Target, a nucleotide-binding protein of the UspA family (possibly one domain of it): MYSDVLMPTDGSRSANGALRHVIEIASQWDATLHVLYVVDTRLARSGPLLETLRDEGRRAVRDVEVAGTQAGLTVVTEVTEGTPHEVILDYASGHGVDMIVMGTHGRTGLDRVVIGSVAERVVRQSPVPVLTVRFREP
Starting nanobody (VHH), the first incumbent: QVQLVESGGGLVQAGGSLRLSCAASGIDVKYYLMAWYRQDPGKQRALVARILFGGRTKYDDSVKGRFTISRDNAKNTVHLQMNSLKPEDTAVYYCNAFDFWEFENYWGQGTQVTVSS

Backbone model:
Amino acid sequence: MYSDVLMPTDGSRSANGALRHVIEIASQWDATLHVLYVVDTRLARSGPLLETLRDEGRRAVRDVEVAGTQAGLTVVTEVTEGTPHEVILDYASGHGVDMIVMGTHGRTGLDRVVIGSVAERVVRQSPVPVLTVRFREP
Amino acid sequence: QVQLVESGGGLVQAGGSLRLSCAASGIDVKYYLMAWYRQDPGKQRALVARILFGGRTKYDDSVKGRFTISRDNAKNTVHLQMNSLKPEDTAVYYCNAFDFWEFENYWGQGTQVTVSS
């Protein structure tokens, strides 16, 4: 059913909490896993901070790539600059993505879902299914 | 502390069978990517078999149909049933767990498997 699954990440534990679920889903369908980190240009326009965010992005997608490859998946990674929800939606359209999987911010012991502004905008505007995954601290 | 303890290795004649066991503590094997690797002298560890969160298994082509990876959630163990053993299966076998929170691998001490002609 799904051939291309997109996982946006910001390198946080909450974002990467979706990783176990996305690997299970992609493995079920032998889908390609797309890992995207967006360098938010609204946060950084200067060299030192921008370079720090680029470096974090490269590390974040590499970590997820290692995990996905270790699970036997085909993984494609990208670090792109821009406005996060716009970059995510453009990537999904441009690469024929069939599903977007995003982590949400869940808190240990509270069992509430906090949906960030990026995820809310992606859910509202996505032409494909968006699965949101609540992260629970073990 | 995460600990993985392998057992069940030893010397066996070609065509024989062995069952390797990996007892895990400090993790729940159900929630980790569990695998068996082998290591030949002077070489990197190579994947033999893996078991995913939902129980889906994958094997190196050289062992497909002869080896079976399984998981016992109640005993928190992972096993490798090794049938129709060949001399080329001789190696040190390692249990592996991949931690998705820290992006780290945990390894056991290894267990020697020796298959004689």

The site on the target is mostly helical. One stretch runs from Asn16 through Leu19, Arg20, Ile23 and Glu24 to Ser27 and Gln28; the other runs from Asp63 through Val66, Ala67 and Gln70 to Ala71, with Gly72 in the loop beyond. It offers greasy patches (Leu19, Ile23, Val66, Ala67, Ala71) bordered by charged and polar groups (Arg20, Glu24, Asp63, Gln70).

The starting nanobody meets it with all three CDRs. In CDR1, Tyr31 lies on target Arg20 and Leu33 on Gln70 and Ala71. In CDR2, Arg50 hydrogen-bonds to the backbone of Gln70, Phe53 covers Arg20, Ile23 and Glu24, and Arg56 pairs with Asp30. CDR3 supplies aromatic residues and Asn105, which hydrogen-bonds to Gln70.

Numbering runs sequentially along each chain and is not an antibody scheme. Structures and effects on binding alike are computed from models; none has been tested by experiment. Each variant is compared with the incumbent, the best design up to that point, and all substitutions are in the nanobody.

## Variant 1: Asn105Gln

Asn105 sits late in CDR3, where it hydrogen-bonds to target Gln70. Glutamine keeps the same amide group but holds it on a side chain one carbon longer.

The predicted effect is negative, and the incumbent stays. The model gives no trustworthy placement for Gln105, so its contacts cannot be read. A likely reason is size: the longer side chain may not fit where asparagine does.

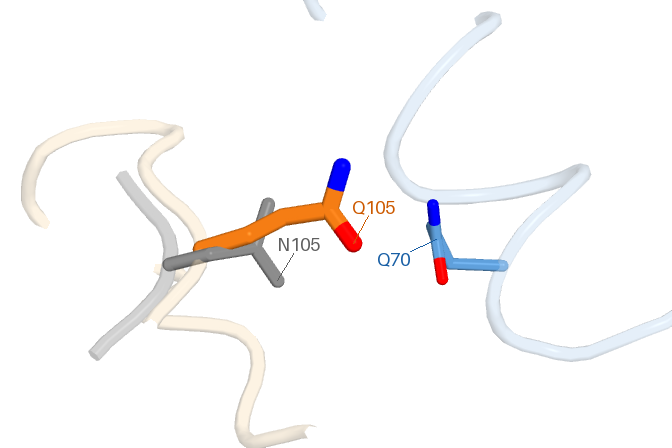
Asn105Gln in close-up beside target Gln70, with the old side chain in gray, the new one in orange and the target in blue. Each close-up shows one of several predicted models, with close polar atoms joined by dashes; some don't hold up in repeat predictions, and the text doesn't count them.

## Variant 2: Leu52Phe/Phe103Lys/Asn105Tyr

Three positions change together. Leu52, in CDR2, rests on target Ala71. Phe103, in CDR3, lies against Leu19 and Asp63. Asn105 again holds its hydrogen bond to Gln70. The substitutions bring in a bulkier ring, a positive charge and a large aromatic phenol.

Predicted affinity is lower, so none of the three is kept. No reliable pose emerges, and the variant cannot say which substitution matters most. Losing the small amide at 105 may contribute, since Gln70 then has to face a much larger group.

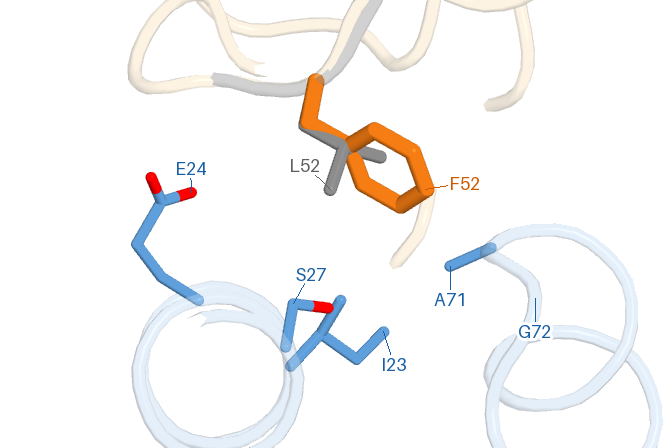
Leu52Phe laid onto the earlier design's pose, near target Ile23, Glu24, Ser27, Ala71 and Gly72.

## Variant 3: Arg50Glu/Lys58Asn

Both positions are in CDR2. The side chain of Arg50 hydrogen-bonds to the backbone of target Gln70 and also lies along Gln70 and Ala71. Lys58 only grazes Ala71 and Gly72. One substitution reverses a charge; the other removes one.

The pair is expected to hurt binding, and the incumbent is unchanged. The modeled interface is too uncertain to show new contacts. Arg50 has much more to lose than Lys58, so the charge reversal is the likelier cause, though the two are not separated here.

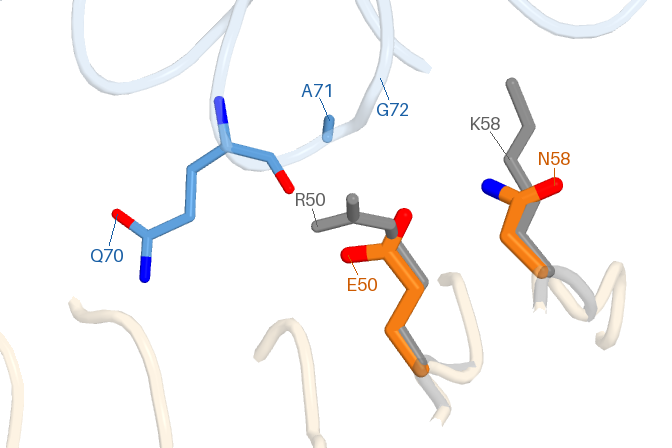
Arg50Glu/Lys58Asn laid onto the earlier design's pose, with target Gln70, Ala71 and Gly72.

## Variant 4: Phe100Ile

Phe100, in the middle of CDR3, touches target Leu19. Isoleucine is also hydrophobic, but smaller, branched and without a ring.

The predicted effect is positive, and large. Ile100 becomes part of the new incumbent. It touches Arg20 as well as Leu19, and elsewhere Asn96 gains a hydrogen bond to Gln70. The compact aliphatic side chain probably suits this greasy spot better than a flat ring.

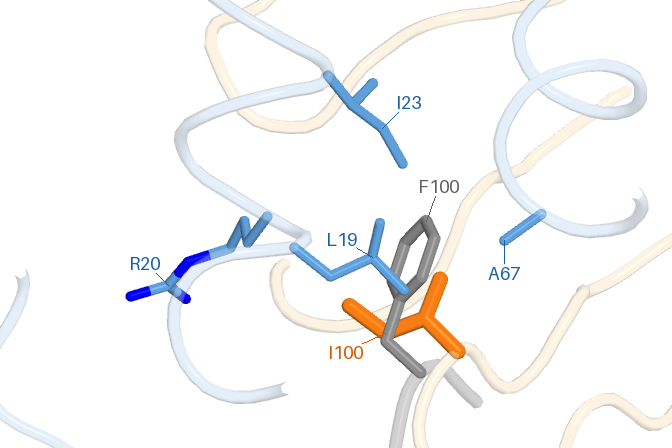
Phe100Ile in close-up with target Leu19, Arg20, Ile23 and Ala67.

## Variant 5: Asn105His

The new incumbent still has Asn105 hydrogen-bonded to target Gln70. Histidine can also form hydrogen bonds, but brings a bulkier ring.

Predicted affinity is lower, and Asn105 is retained. His105 keeps the hydrogen bond to Gln70 and even adds packing against it. Elsewhere, however, Asn96 loses its hydrogen bond to Gln70, Trp101 its contact with Pro138, and Phe103 its contact with Leu19. The larger ring may disturb the rest of CDR3, so keeping one bond is not enough.

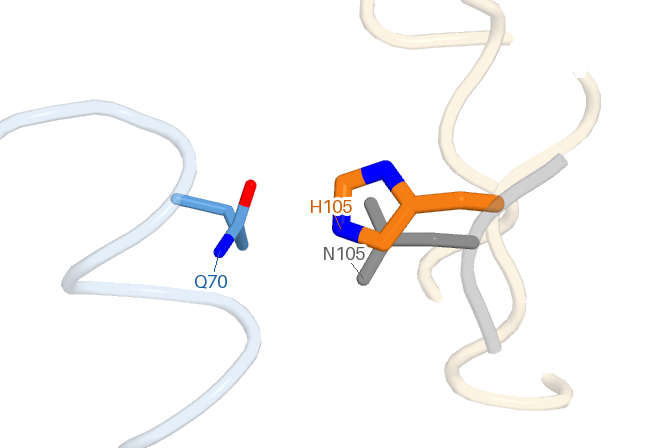
Asn105His in close-up beside target Gln70.

## Variant 6: Leu33His/Ile100Met

Leu33, in CDR1, lies on target Gln70 and Ala71. Ile100 covers Leu19 and Arg20. The first substitution puts a polar ring in place of an aliphatic side chain; the second keeps a hydrophobic one but makes it longer and more flexible.

The combination is expected to hurt badly, and the incumbent stands. Neither new residue is placed with confidence. Histidine's polarity next to Ala71 is a plausible cause, but methionine's share cannot be judged from this pair.

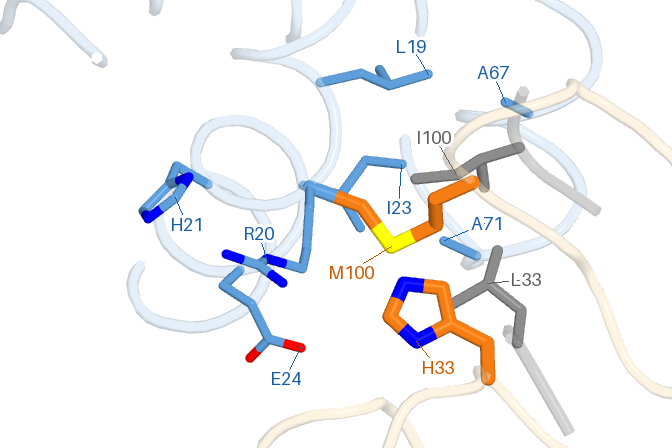
Leu33His/Ile100Met in close-up with target Leu19, Arg20, His21, Ile23, Glu24, Ala67 and Ala71.

## Variant 7: Phe103Lys

In the incumbent, Phe103 lies against target Leu19, Asp63 and Ala67. Lysine, tried here alone, gives up the ring for a flexible, positively charged chain that might in principle pair with Asp63.

The predicted effect is strongly negative, and Phe103 stays. No dependable contact with Asp63, or with anything else, can be read from the model. The likely cost is a charge placed beside the hydrophobic Leu19 and Ala67.

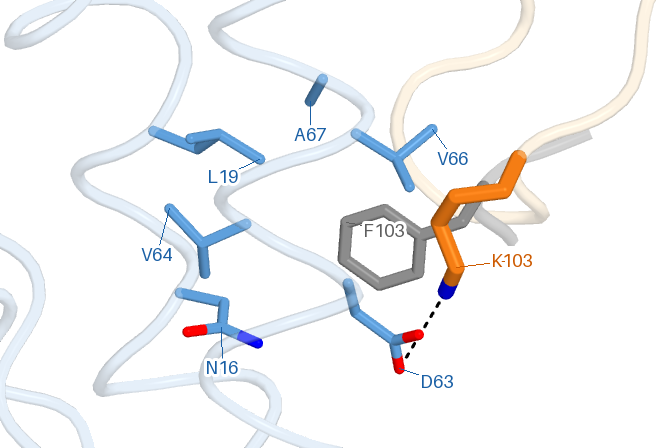
Phe103Lys in close-up with target Asn16, Leu19, Asp63, Val64, Val66 and Ala67.

## Variant 8: Phe53Leu/Arg56Ser/Ile100Val

In CDR2, Phe53 covers target Arg20, Ile23 and Glu24, and its backbone hydrogen-bonds to Glu24. Arg56 now hydrogen-bonds to Gln28, and Ile100 touches Leu19 and Arg20. All three substitutions shorten or shrink the side chain.

Predicted affinity is much lower, and nothing is carried forward. The model no longer settles on a clear interface. Lost reach and contact area across the site would explain this, but the three effects cannot be told apart.

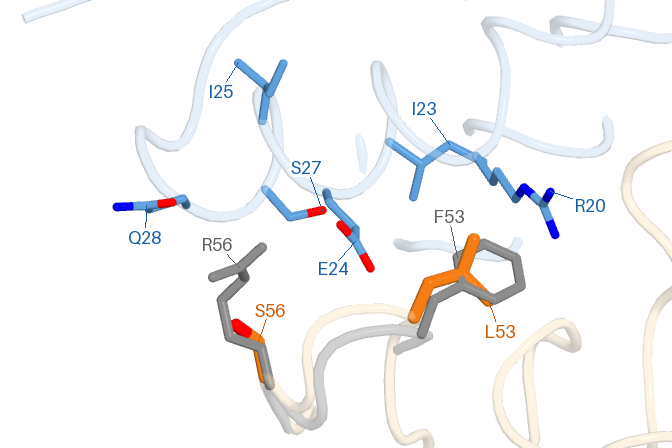
Phe53Leu and Arg56Ser in close-up with target Arg20, Ile23, Glu24, Ile25, Ser27 and Gln28.

## Variant 9: Gly54Ala/Trp101Tyr/Phe103Leu

Gly54, in CDR2, makes a backbone hydrogen bond to target Glu24. Trp101 lies on Arg13 and Pro138, and Phe103 on Leu19, Asp63 and Ala67. The substitutions add a methyl group, trade one aromatic residue for a smaller one, and replace a ring with an aliphatic chain.

Together they are expected to help, and all three enter the incumbent. Ala54 keeps the bond to Glu24, Tyr101 moves to Leu19, and Leu103 covers Asp63, Val66 and Ala67. Ile100 gains Ile23 and Ala67. There are losses too: Asn96's bond to Gln70, Phe98's contact with Val66, and Glu102's salt bridge with Arg13. Closer hydrophobic packing around Ala67 probably outweighs them, though no single substitution can claim the gain.

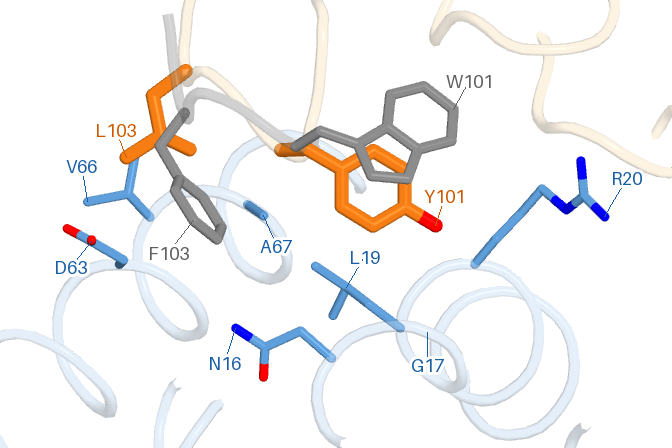
Trp101Tyr and Phe103Leu in close-up with target Asn16, Gly17, Leu19, Arg20, Asp63, Val66 and Ala67.

## Variant 10: Leu52Phe/Phe98Tyr/Leu103Gly

Leu52 rests on target Ala71, Phe98 on Ala67 and Gln70, and Leu103 on Asp63, Val66 and Ala67. The substitutions enlarge the first side chain, add a hydroxyl to the second and remove the third altogether.

The predicted effect is negative by a wide margin, and the incumbent holds. No firm pose is left to interpret. Glycine cannot supply the hydrophobic cover that leucine gives at 103, which may be part of the problem; the trio does not isolate it.

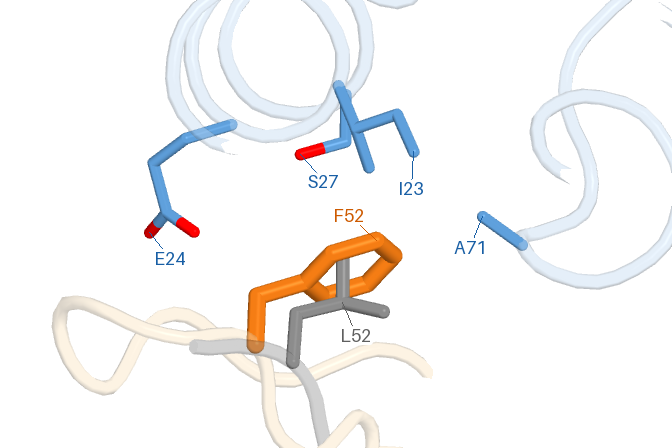
Leu52Phe in close-up with target Ile23, Glu24, Ser27 and Ala71.

## Variant 11: Leu33His

Histidine returns at position 33, this time alone. Leu33 lies on target Gln70 and Ala71, as before.

It is expected to hurt badly, and Leu33 stays. The contacts of His33 cannot be modeled with confidence. Because this is a single substitution, the predicted loss belongs to it: a polar ring appears to be a poor replacement for an aliphatic side chain facing Ala71.

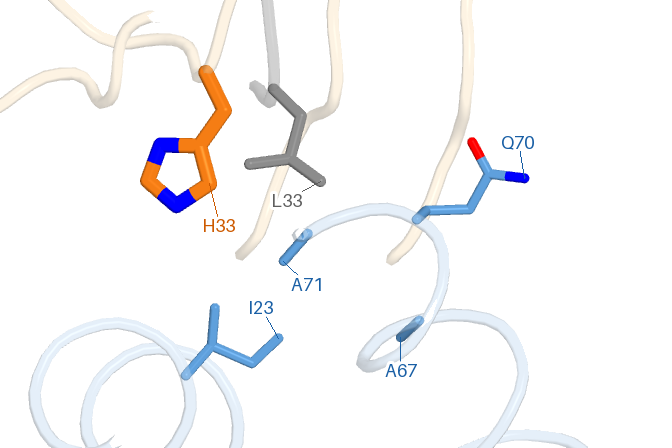
Leu33His in close-up with target Ile23, Ala67, Gln70 and Ala71.

## Variant 12: Tyr31Asp/Glu104Ile

Tyr31, in CDR1, lies on target Arg20. Glu104, in CDR3, has no steady contact with the target. One substitution introduces a negative charge, while the other replaces a negative charge with a hydrophobic side chain.

Predicted affinity is higher, and both substitutions join the incumbent. Asp31 forms a salt bridge with Arg20, and the backbone of neighboring Lys30 adds a hydrogen bond to the same residue. Leu33 gives up its contact with Gln70. Opposite charges at 31 and Arg20 offer a natural explanation; Ile104 still touches nothing steadily, so its part is unclear.

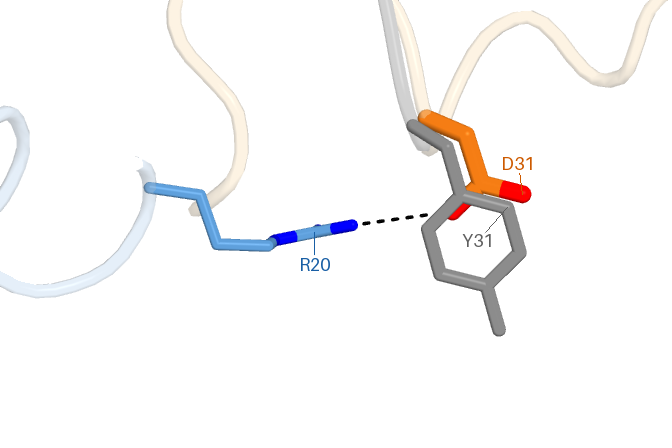
Tyr31Asp in close-up beside target Arg20.

## Variant 13: Leu33Ile

Leu33 now touches only target Ala71. Isoleucine has the same size and greasiness, with its branch nearer the backbone.

The predicted effect is neutral, so the incumbent keeps leucine. Ile33 makes the same contact with Ala71, which fits two aliphatic side chains doing much the same job.

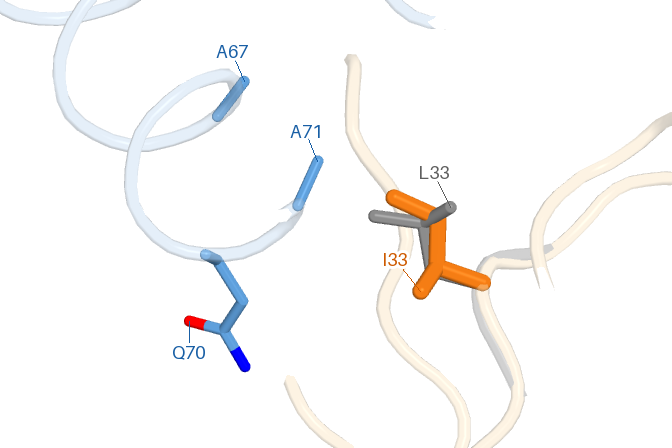
Leu33Ile in close-up with target Ala67, Gln70 and Ala71.

## Variant 14: Phe53Arg/Ala54Thr

Phe53 lies on target Arg20 and Glu24, and its backbone hydrogen-bonds to Glu24. Ala54 touches Glu24 and makes a backbone hydrogen bond to it as well. The substitutions put a positive charge at 53 and a bulkier, polar side chain at 54.

The pair is expected to hurt severely, and neither is kept. The model offers no reliable new contacts. Arg53 could have met Glu24, but it would also sit near the positively charged Arg20, and that repulsion is a plausible cause. The role of Thr54 remains open.

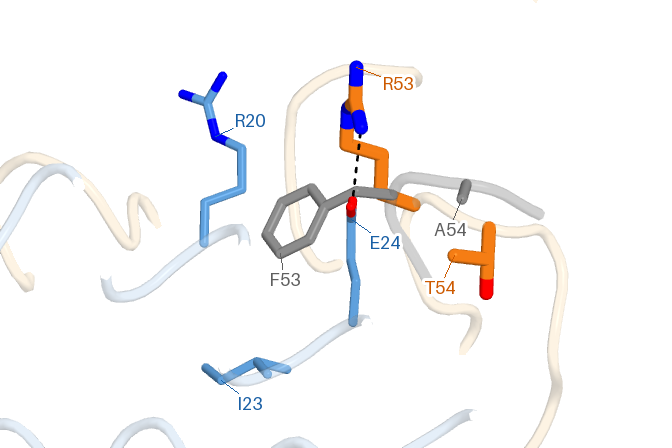
Phe53Arg/Ala54Thr in close-up with target Arg20, Ile23 and Glu24.

## Variant 15: Lys58Ser

Lys58, at the edge of CDR2, makes only passing contact with target Ser27, Ala71 and Gly72. Serine is short, polar and uncharged.

The predicted effect is positive, and Ser58 is carried forward. It makes no steady contact itself, but Leu52 regains its packing on Ala71. Removing a long, charged side chain may leave more room there, though the contacts explain the gain only in part.

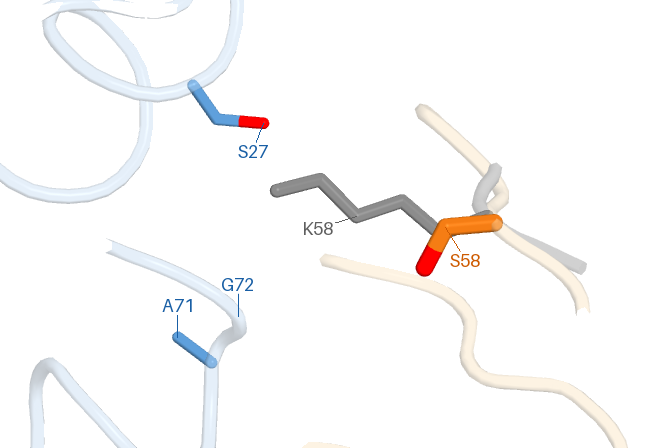
Lys58Ser in close-up with target Ser27, Ala71 and Gly72.

## The resulting design

The last incumbent is the best design overall, with predicted affinity far higher than the starting nanobody's. It carries Tyr31Asp, Gly54Ala, Lys58Ser, Phe100Ile, Trp101Tyr, Phe103Leu and Glu104Ile.

Final nanobody: QVQLVESGGGLVQAGGSLRLSCAASGIDVKDYLMAWYRQDPGKQRALVARILFAGRTSYDDSVKGRFTISRDNAKNTVHLQMNSLKPEDTAVYYCNAFDIYELINYWGQGTQVTVSS

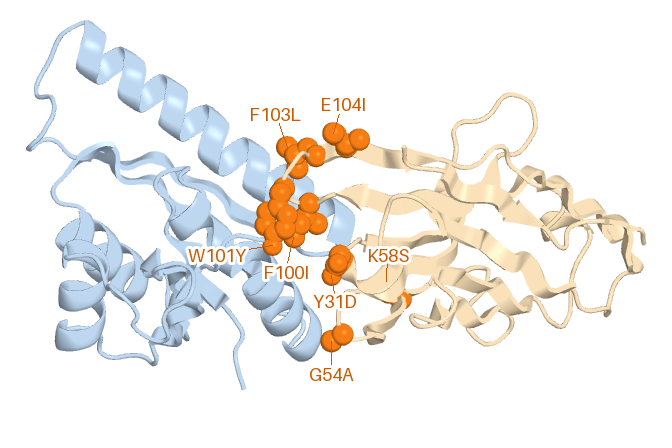
The whole final complex, with the target in pale blue, the nanobody in pale orange and the side chains that differ from the start as orange spheres.

## What this target wants from a binder

The predictions favor a compact, aliphatic center. Isoleucine at 100 is the clearest case, since it improves on phenylalanine by itself and ends up touching Leu19, Arg20, Ile23 and Ala67. Position 103 needs a hydrophobic side chain facing Val66 and Ala67: lysine fails there alone, while leucine does well as part of a trio. Position 33 accepts leucine or isoleucine against Ala71, but not histidine.

Around that center, polar groups need to match. Asparagine at 105 suits Gln70, and neither glutamine nor histidine replaces it, even though histidine keeps the hydrogen bond. Aspartate at 31 suits Arg20, with the caution that it arrived alongside Ile104. Arg50 reaches the backbone of Gln70, and the one variant that reverses its charge is predicted to be worse, though Lys58 changed with it.

In CDR2, Phe53 and residue 54 hold Glu24 through their backbones. Variants that change Phe53 do poorly, always in company with other substitutions, so it is best left alone. At 58, a small serine is preferred to lysine. The main things to avoid are charge or polarity against the Ala67 and Ala71 surface, and extra bulk at 105.